The target was a cyclophilin TM1367-like domain-containing protein from Archaea. Its binding site spread over several strands, nearby loops and a short helical stretch, and mixed aromatic side chains with polar groups and exposed backbone.

Target sequence: MVEKMSSRVPIRFIIEGLGVAKGEVIRHLAPRTVDSILRAMPLEGRAAVWKKKIYFQIPIKGGKEKSKRFVEEGTIAYWPMGAALCVFYGSMVAYSPVNPIGRITKKLELFTKVKNGTKIKVEIIRKI

The starting design was a helical minibinder of 69 residues: DFDRREFEDIMRDNIGDLLKAFRERGDRRLFRELLALRREFRRDVASGAPFRHLRRVFSRVFRVLNRLQ

Modelled complex:
């Protein structure tokens, strides 16, 4: 019961000029990767866009962990080769494997409007 | 090797797209920095430089991106 509560961590994406999207990171998808990312929060960077994903580099170093090449729309993932956090706003086959770590839960459509250079901040949603 | 070729394709496409975007924005200084990085990337690919060289250029591209106002 307690582990289930701690295994899903709500997060938000503050997307400059576009608004706020919400998601969650899910520890059991890639425990080591998720732990590293949560410890590095808040994350910030300017996004690059490629095909149906946006991504920006984050200050963690990690290898493959339960990685996949096919990624469904709405997936939040870590990309080891680029050291980047990714949000997939469409299903696609990644050129190199990514570690799925969660999903977007609200306003996924905002990511379709992200342009190269758009500032994104990611932070844990804290209870009031 | 397989991952290297794909990484090269991603870098080539992304640097190209960023150059177009920065030219349209009028960020001349950052555009010139990206152009120099594309030249370095192309040289590293042509010479068969180790993957760590390509990854280093990729990181520098993001450092340029992060300096947008």

The binder faced the site with its first and third helices. All structures and binding outcomes described here were predicted computationally, not measured. Each design was made from the best one so far, called the baseline, and compared with it.

## Design 1: I10E+N66E

Binder I10, in the first helix, lay against target W50, W79 and Y95, while binder N66, in the third, hydrogen-bonded to the backbone of target R46. The I10E+N66E variant was predicted to be the weaker binder and had no reliable placement. A carboxylate among aromatic rings would probably be costly to desolvate, although N66E may also have contributed.

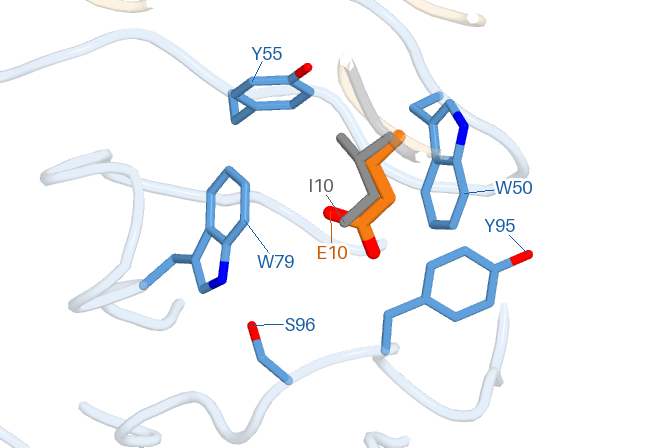
I10E laid onto the baseline pose near target W50, W79 and Y95, with the old side chain gray, the new one orange and target residues blue. Dashes in these pictures mark polar contacts in a single prediction; the description keeps to bonds found in a majority of the models.

## Design 2: E6M+A21N

Binder E6 formed a salt bridge with target R69 and leaned on target Y95; binder A21 only grazed target N116. E6M+A21N weakened the predicted interaction, leaving the new contacts uncertain. Methionine could not keep the charge pair, and asparagine suits a helix less well than alanine, so either change could have mattered.

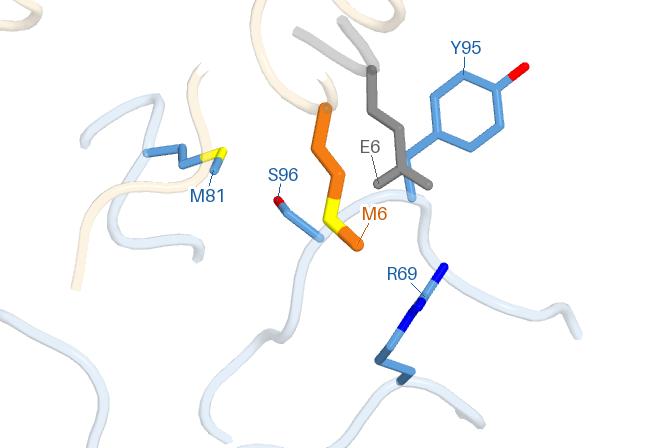
E6M beside target R69, M81, Y95 and S96.

## Design 3: F2E+F58Y+F62K

Three binder phenylalanines were replaced. F2 brushed target R69 and Y95, F58 rested on target Y55, W79 and G82, and F62 covered target A48, Y55, F56 and Q57. The modelled hold became looser, with no dependable pose. Placing a charged lysine on a largely nonpolar patch was one plausible cause.

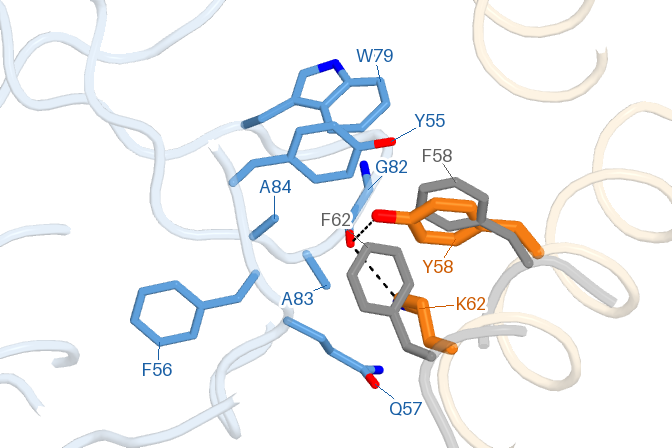
F58Y and F62K with target Y55, F56, Q57 and W79.

## Design 4: E6I+I10W+L65E

Binder E6 paired with target R69, binder I10 sat among target W50, W79 and Y95, and binder L65 met target R46 and G117. With E6I+I10W+L65E, binding was expected to be compromised, and no clear arrangement emerged. Tryptophan may have crowded the aromatic cluster, while the other changes gave up a salt bridge and a nonpolar side chain.

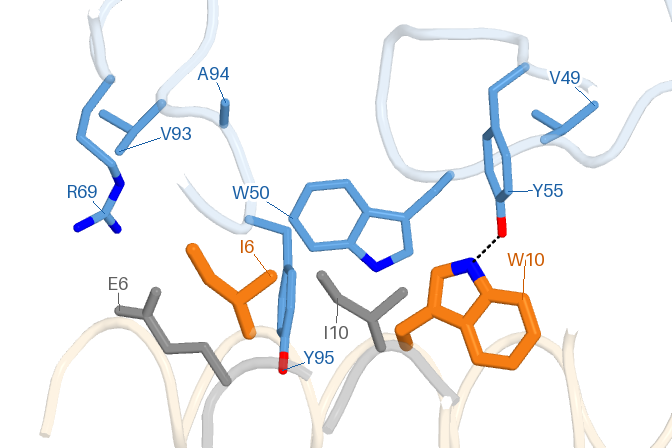
I10W and E6I near target W50, Y55, R69 and Y95.

## Design 5: D3F+D17Y

Binder D3 made a salt bridge with target K64 and touched target M81, whereas binder D17 scarcely reached target N116. Built from the starting design, still the baseline, D3F+D17Y was computed to bind more weakly. Its position was unresolved, so poor accommodation of the two large rings remained a conjecture.

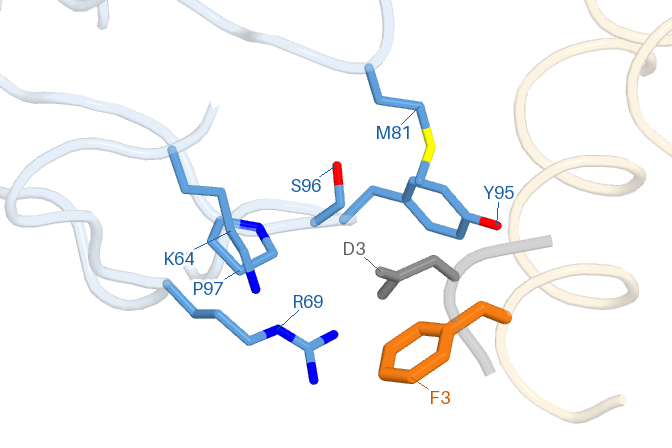
D3F with target K64, M81, Y95 and S96.

## Design 6: D3A+F51L

Binder D3, the partner of target K64, shared target M81 with binder F51. D3A+F51L greatly strengthened the predicted interaction and became the baseline.

Binder A3 now met target S96, and binder L51 kept the contact with target M81. Binder E6 lost its salt bridge to target R69 but gained packing against target A94 and a hydrogen bond to the backbone of target Y95. Binder F2 settled on that tyrosine as binder I10 left it, and binder L18 eased away from target N116. The smaller side chains may have let the first helix seat better against the target loop, outweighing two lost salt bridges. Neither change could be credited alone.

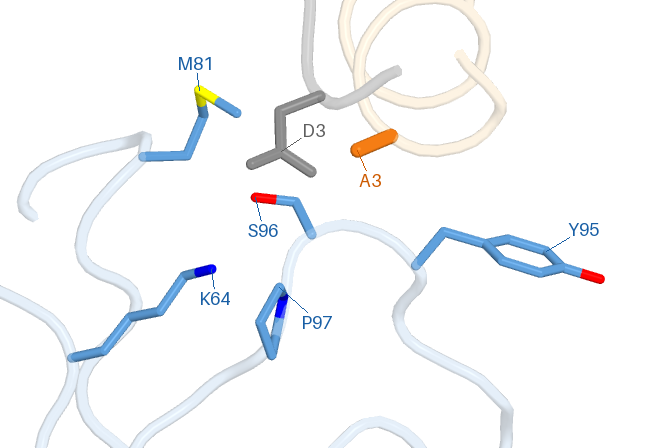
D3A with target K64, M81, Y95 and S96.

## Design 7: D13S+N14E

In the new baseline, binder D13 lay on target W50, and binder N14 lightly touched target A48, Y55 and N116. After D13S+N14E, the predicted hold was far looser and the pose indeterminate. Shifting the negative charge one position along the helix may have turned it toward a less hospitable surface.

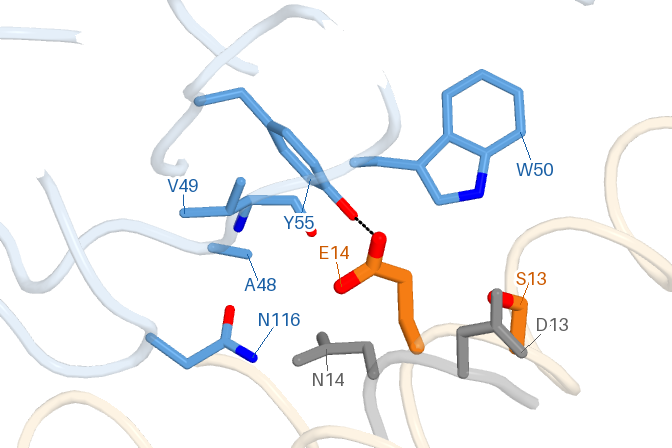
N14E and D13S near target A48, W50, Y55 and N116.

## Design 8: D9E+L18V+N66W

Binder D9 contacted target W50, binder L18 skimmed target N116, and binder N66 bonded to the backbone of target R46. Binding was expected to be severely compromised by the three changes. No trustworthy pose resulted. Tryptophan was probably a poor substitute for a compact amide, and valine may have made the first helix less stable.

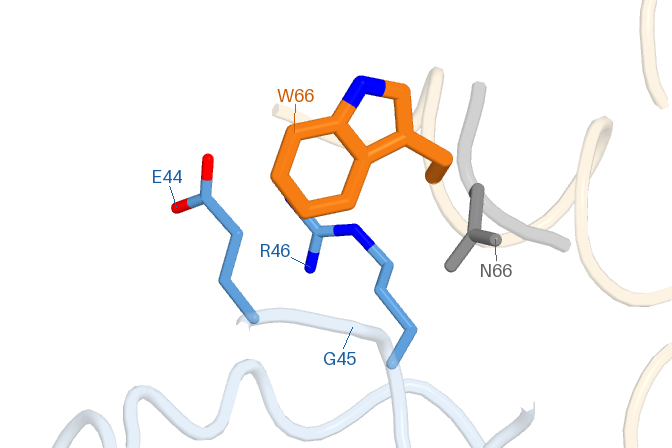
N66W beside target E44, G45 and R46.

## Design 9: F7M+D9P

Binder F7 pressed against target W79 and M81, and binder D9 against target W50. The F7M+D9P variant was predicted to be much the weaker binder and could not be placed with confidence. Proline lacks the backbone NH that a helix uses for hydrogen bonding, so distortion was plausible, perhaps compounded by loss of the phenyl ring.

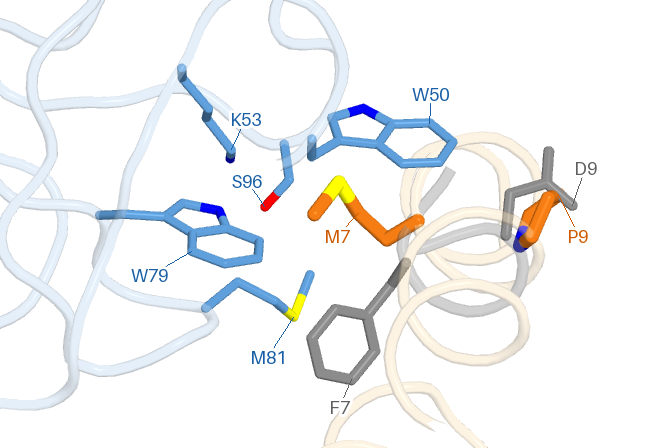
F7M and D9P laid onto the baseline pose near target W50, W79 and M81.

## Design 10: E6H+F58L+N66Q

Binder E6 hydrogen-bonded to the backbone of target Y95 and S96, and binder N66 to that of target R46. Binder F58 covered target Y55, W79 and G82. E6H+F58L+N66Q sharply weakened the modelled interaction, and its geometry was unclear. Bonds to backbone demand precise reach, which both polar replacements may have missed, while leucine offered less surface than phenylalanine.

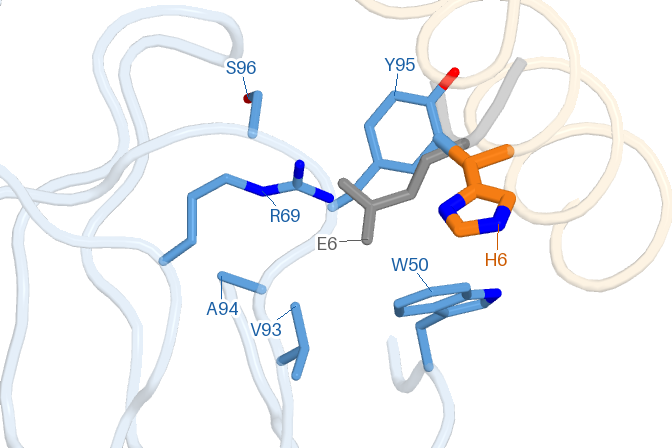
E6H with target W50, A94, Y95 and S96.

## Design 11: F2I+F58Y+F62I

Binder F2 rested on target Y95, while binder F58 and F62 shared target Y55 and covered the surface around it. With all three replaced, the computed hold was far looser.

Binder I2 still met target Y95. Binder Y58 touched target Y55 and Q57 but no longer W79 or G82, and binder I62 merely brushed target R46 and Q57. Binder R55 also lost its hydrogen bond to the backbone of target P80. The pattern suggested a poorly seated third helix, through the added hydroxyl, the shorter branched side chain, or both.

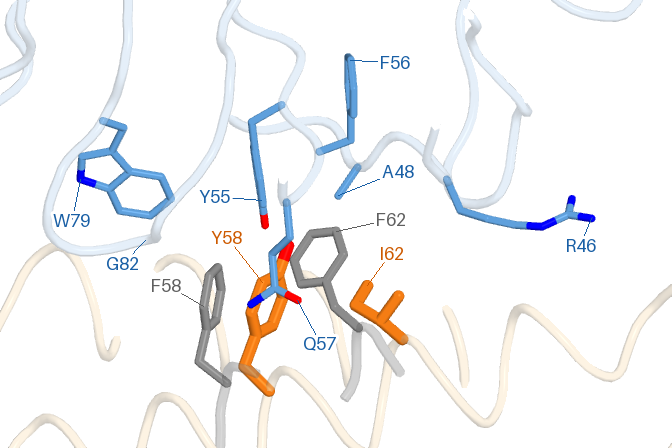
F58Y and F62I with target A48, Y55, Q57, W79 and G82.

## Design 12: E6H+F7W+N66D

Binder E6 and N66 both bonded to target backbone, and binder F7 lay against target W79 and M81. E6H+F7W+N66D was predicted to impair binding heavily, without yielding a credible pose. The larger indole may have fitted badly, or histidine may have failed to reproduce the hydrogen bonds of glutamate.

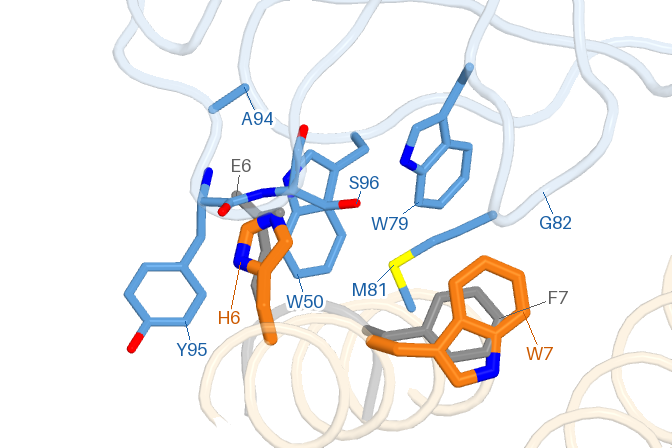
E6H and F7W near target W79, M81, Y95 and S96.

## Design 13: E6L+I10W+Q69E

Binder E6 held the target loop at Y95 and S96, binder I10 met target W50 and W79, and the binder's terminal Q69 just reached target R46. This variant was computed to be a far weaker binder, with unresolved contacts. A leucine side chain cannot hydrogen-bond, and tryptophan may again have been too bulky, but the effects were not separated.

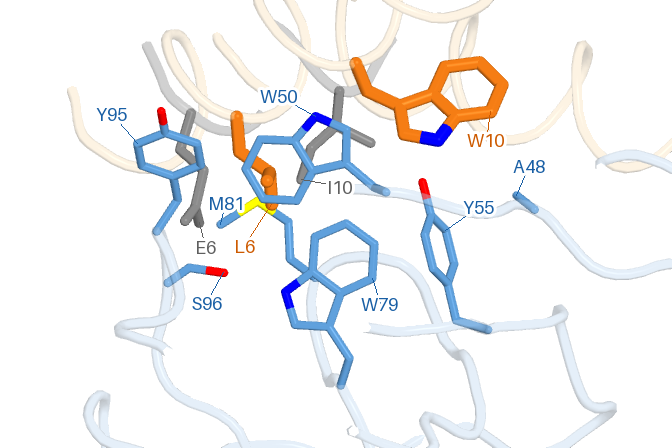
E6L and I10W among target W50, Y55, W79 and Y95.

## Design 14: D9A+A21L+F62M

Binder D9 lay against target W50, binder A21 had no lasting contact, and binder F62 spanned target A48, Y55, F56 and Q57. D9A+A21L+F62M strengthened the predicted interaction, and all three changes were carried into the baseline.

Binder L21 reached target N116, binder M62 kept all the old partners except target F56, and binder A9 only grazed target W50. That tryptophan gained packing from binder E6 and a hydrogen bond from binder D13. Binder I10 added target Y55, while binder A3 drew back from target S96. The gain may have combined leucine's longer reach, methionine's flexibility and a better fit around the tryptophan.

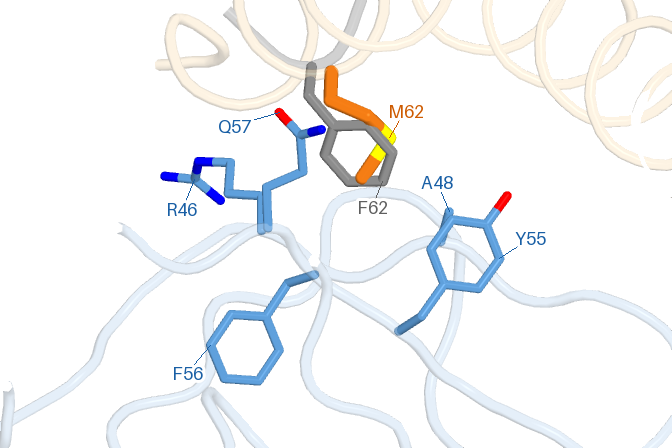
F62M with target A48, Y55, F56 and Q57.

## Design 15: E6Q+R55K+M62R

Binder E6 bonded to the backbone of target Y95 and S96, and binder R55 to that of target P80 and M81. Binder M62 lay across target A48, Y55 and Q57. The changes left the modelled hold far looser, with no settled pose. Arginine may have brought charge into a nonpolar contact, and even the two conservative changes could have disturbed hydrogen bonds.

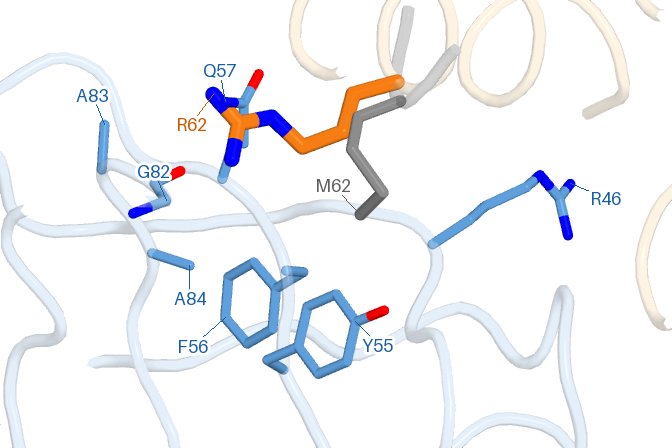
M62R laid onto the baseline pose near target Y55, F56 and Q57.

## Design 16: R55Y+M62I

Besides its hydrogen bonds, binder R55 packed against target M81; binder M62 covered target A48, Y55 and Q57. With R55Y+M62I, binding was expected to suffer greatly, and no contacts could be reliably assigned. Tyrosine probably could not replace arginine's several hydrogen-bond donors, and isoleucine may have fallen short of the surface, as in design 11.

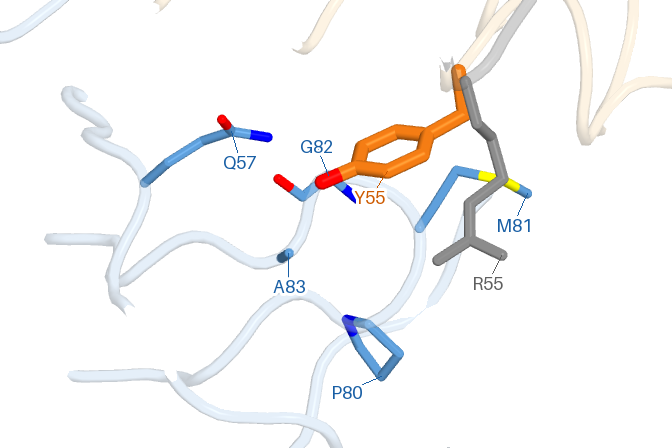
R55Y laid onto the baseline pose near target P80, M81 and G82.

## Design 17: A3L+D13A

Binder A3 made only glancing contact with target Y95 and S96, while binder D13 hydrogen-bonded to target W50. The A3L+D13A variant was predicted to bind about as strongly as the baseline, which was retained.

Binder L3 reached target M81 and S96, and binder A13 and A9 both met target W50. The hydrogen bond disappeared, however, as did the packing of binder E6 on target W50 and binder I10 on target Y55. These gains and losses may have cancelled, or each may have mattered little.

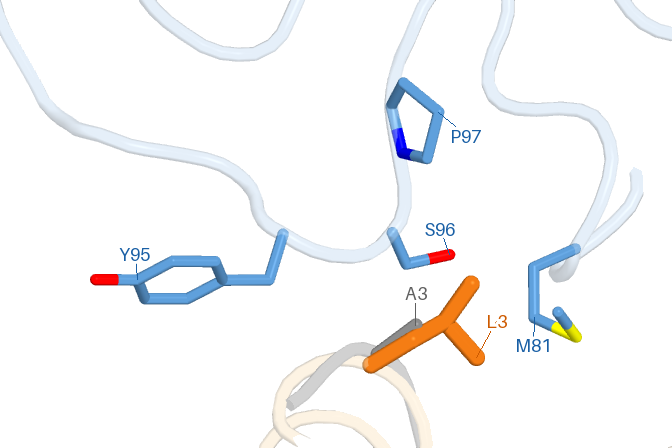
A3L beside target M81, Y95, S96 and P97.

## Design 18: M62L+N66D

Binder M62 touched target A48, Y55 and Q57, and one turn along, binder N66 bonded to the backbone of target R46. M62L+N66D greatly weakened the predicted interaction.

Binder D66 kept the hydrogen bond, but binder L62 missed target A48 and binder I10 lost target Y55. These modest differences did not fully explain so large an effect. Leucine's branching or the cost of a new charge near the target backbone may have contributed.

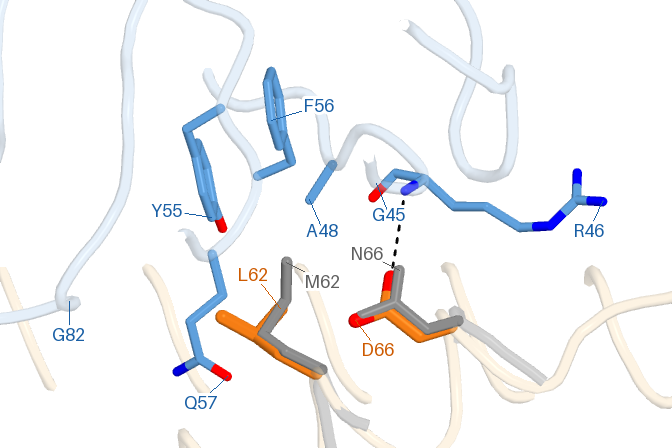
M62L and N66D with target R46, A48, Y55 and Q57.

## The resulting binder

The best design by prediction was design 14, which carried D3A+D9A+A21L+F51L+F62M and was expected to bind far better than the start.

Final sequence: DFARREFEAIMRDNIGDLLKLFRERGDRRLFRELLALRREFRRDVASGAPLRHLRRVFSRVMRVLNRLQ

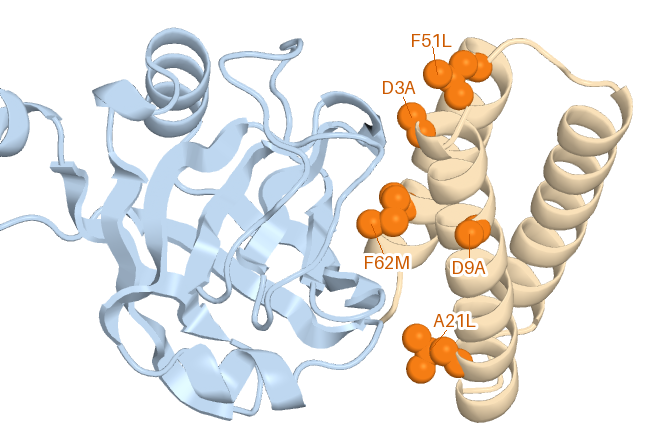
The whole final complex, with the target pale blue, the binder pale orange and side chains that differ from the start as orange spheres.

## What the target wanted

The predictions favored a nonpolar centre of well-matched shapes: binder F7, I10, F58 and M62 over target A48, W50, Y55, W79 and M81. Around it, binder E6, R55 and N66 supplied a carboxylate, a guanidinium and an amide for hydrogen bonds to target backbone, whereas the starting salt bridges were dispensable. At the binder's edges, the favored designs had alanine or leucine at position 3, alanine at 9, and leucine at 21 and 51.

The predictions disfavored designs with charge or extra bulk at binder position 10, charged or branched aliphatic residues at 62, proline in the first helix, or replacements for binder E6, F7, R55, F58 or N66. Because every design combined changes, these preferences applied most securely to the combinations tried.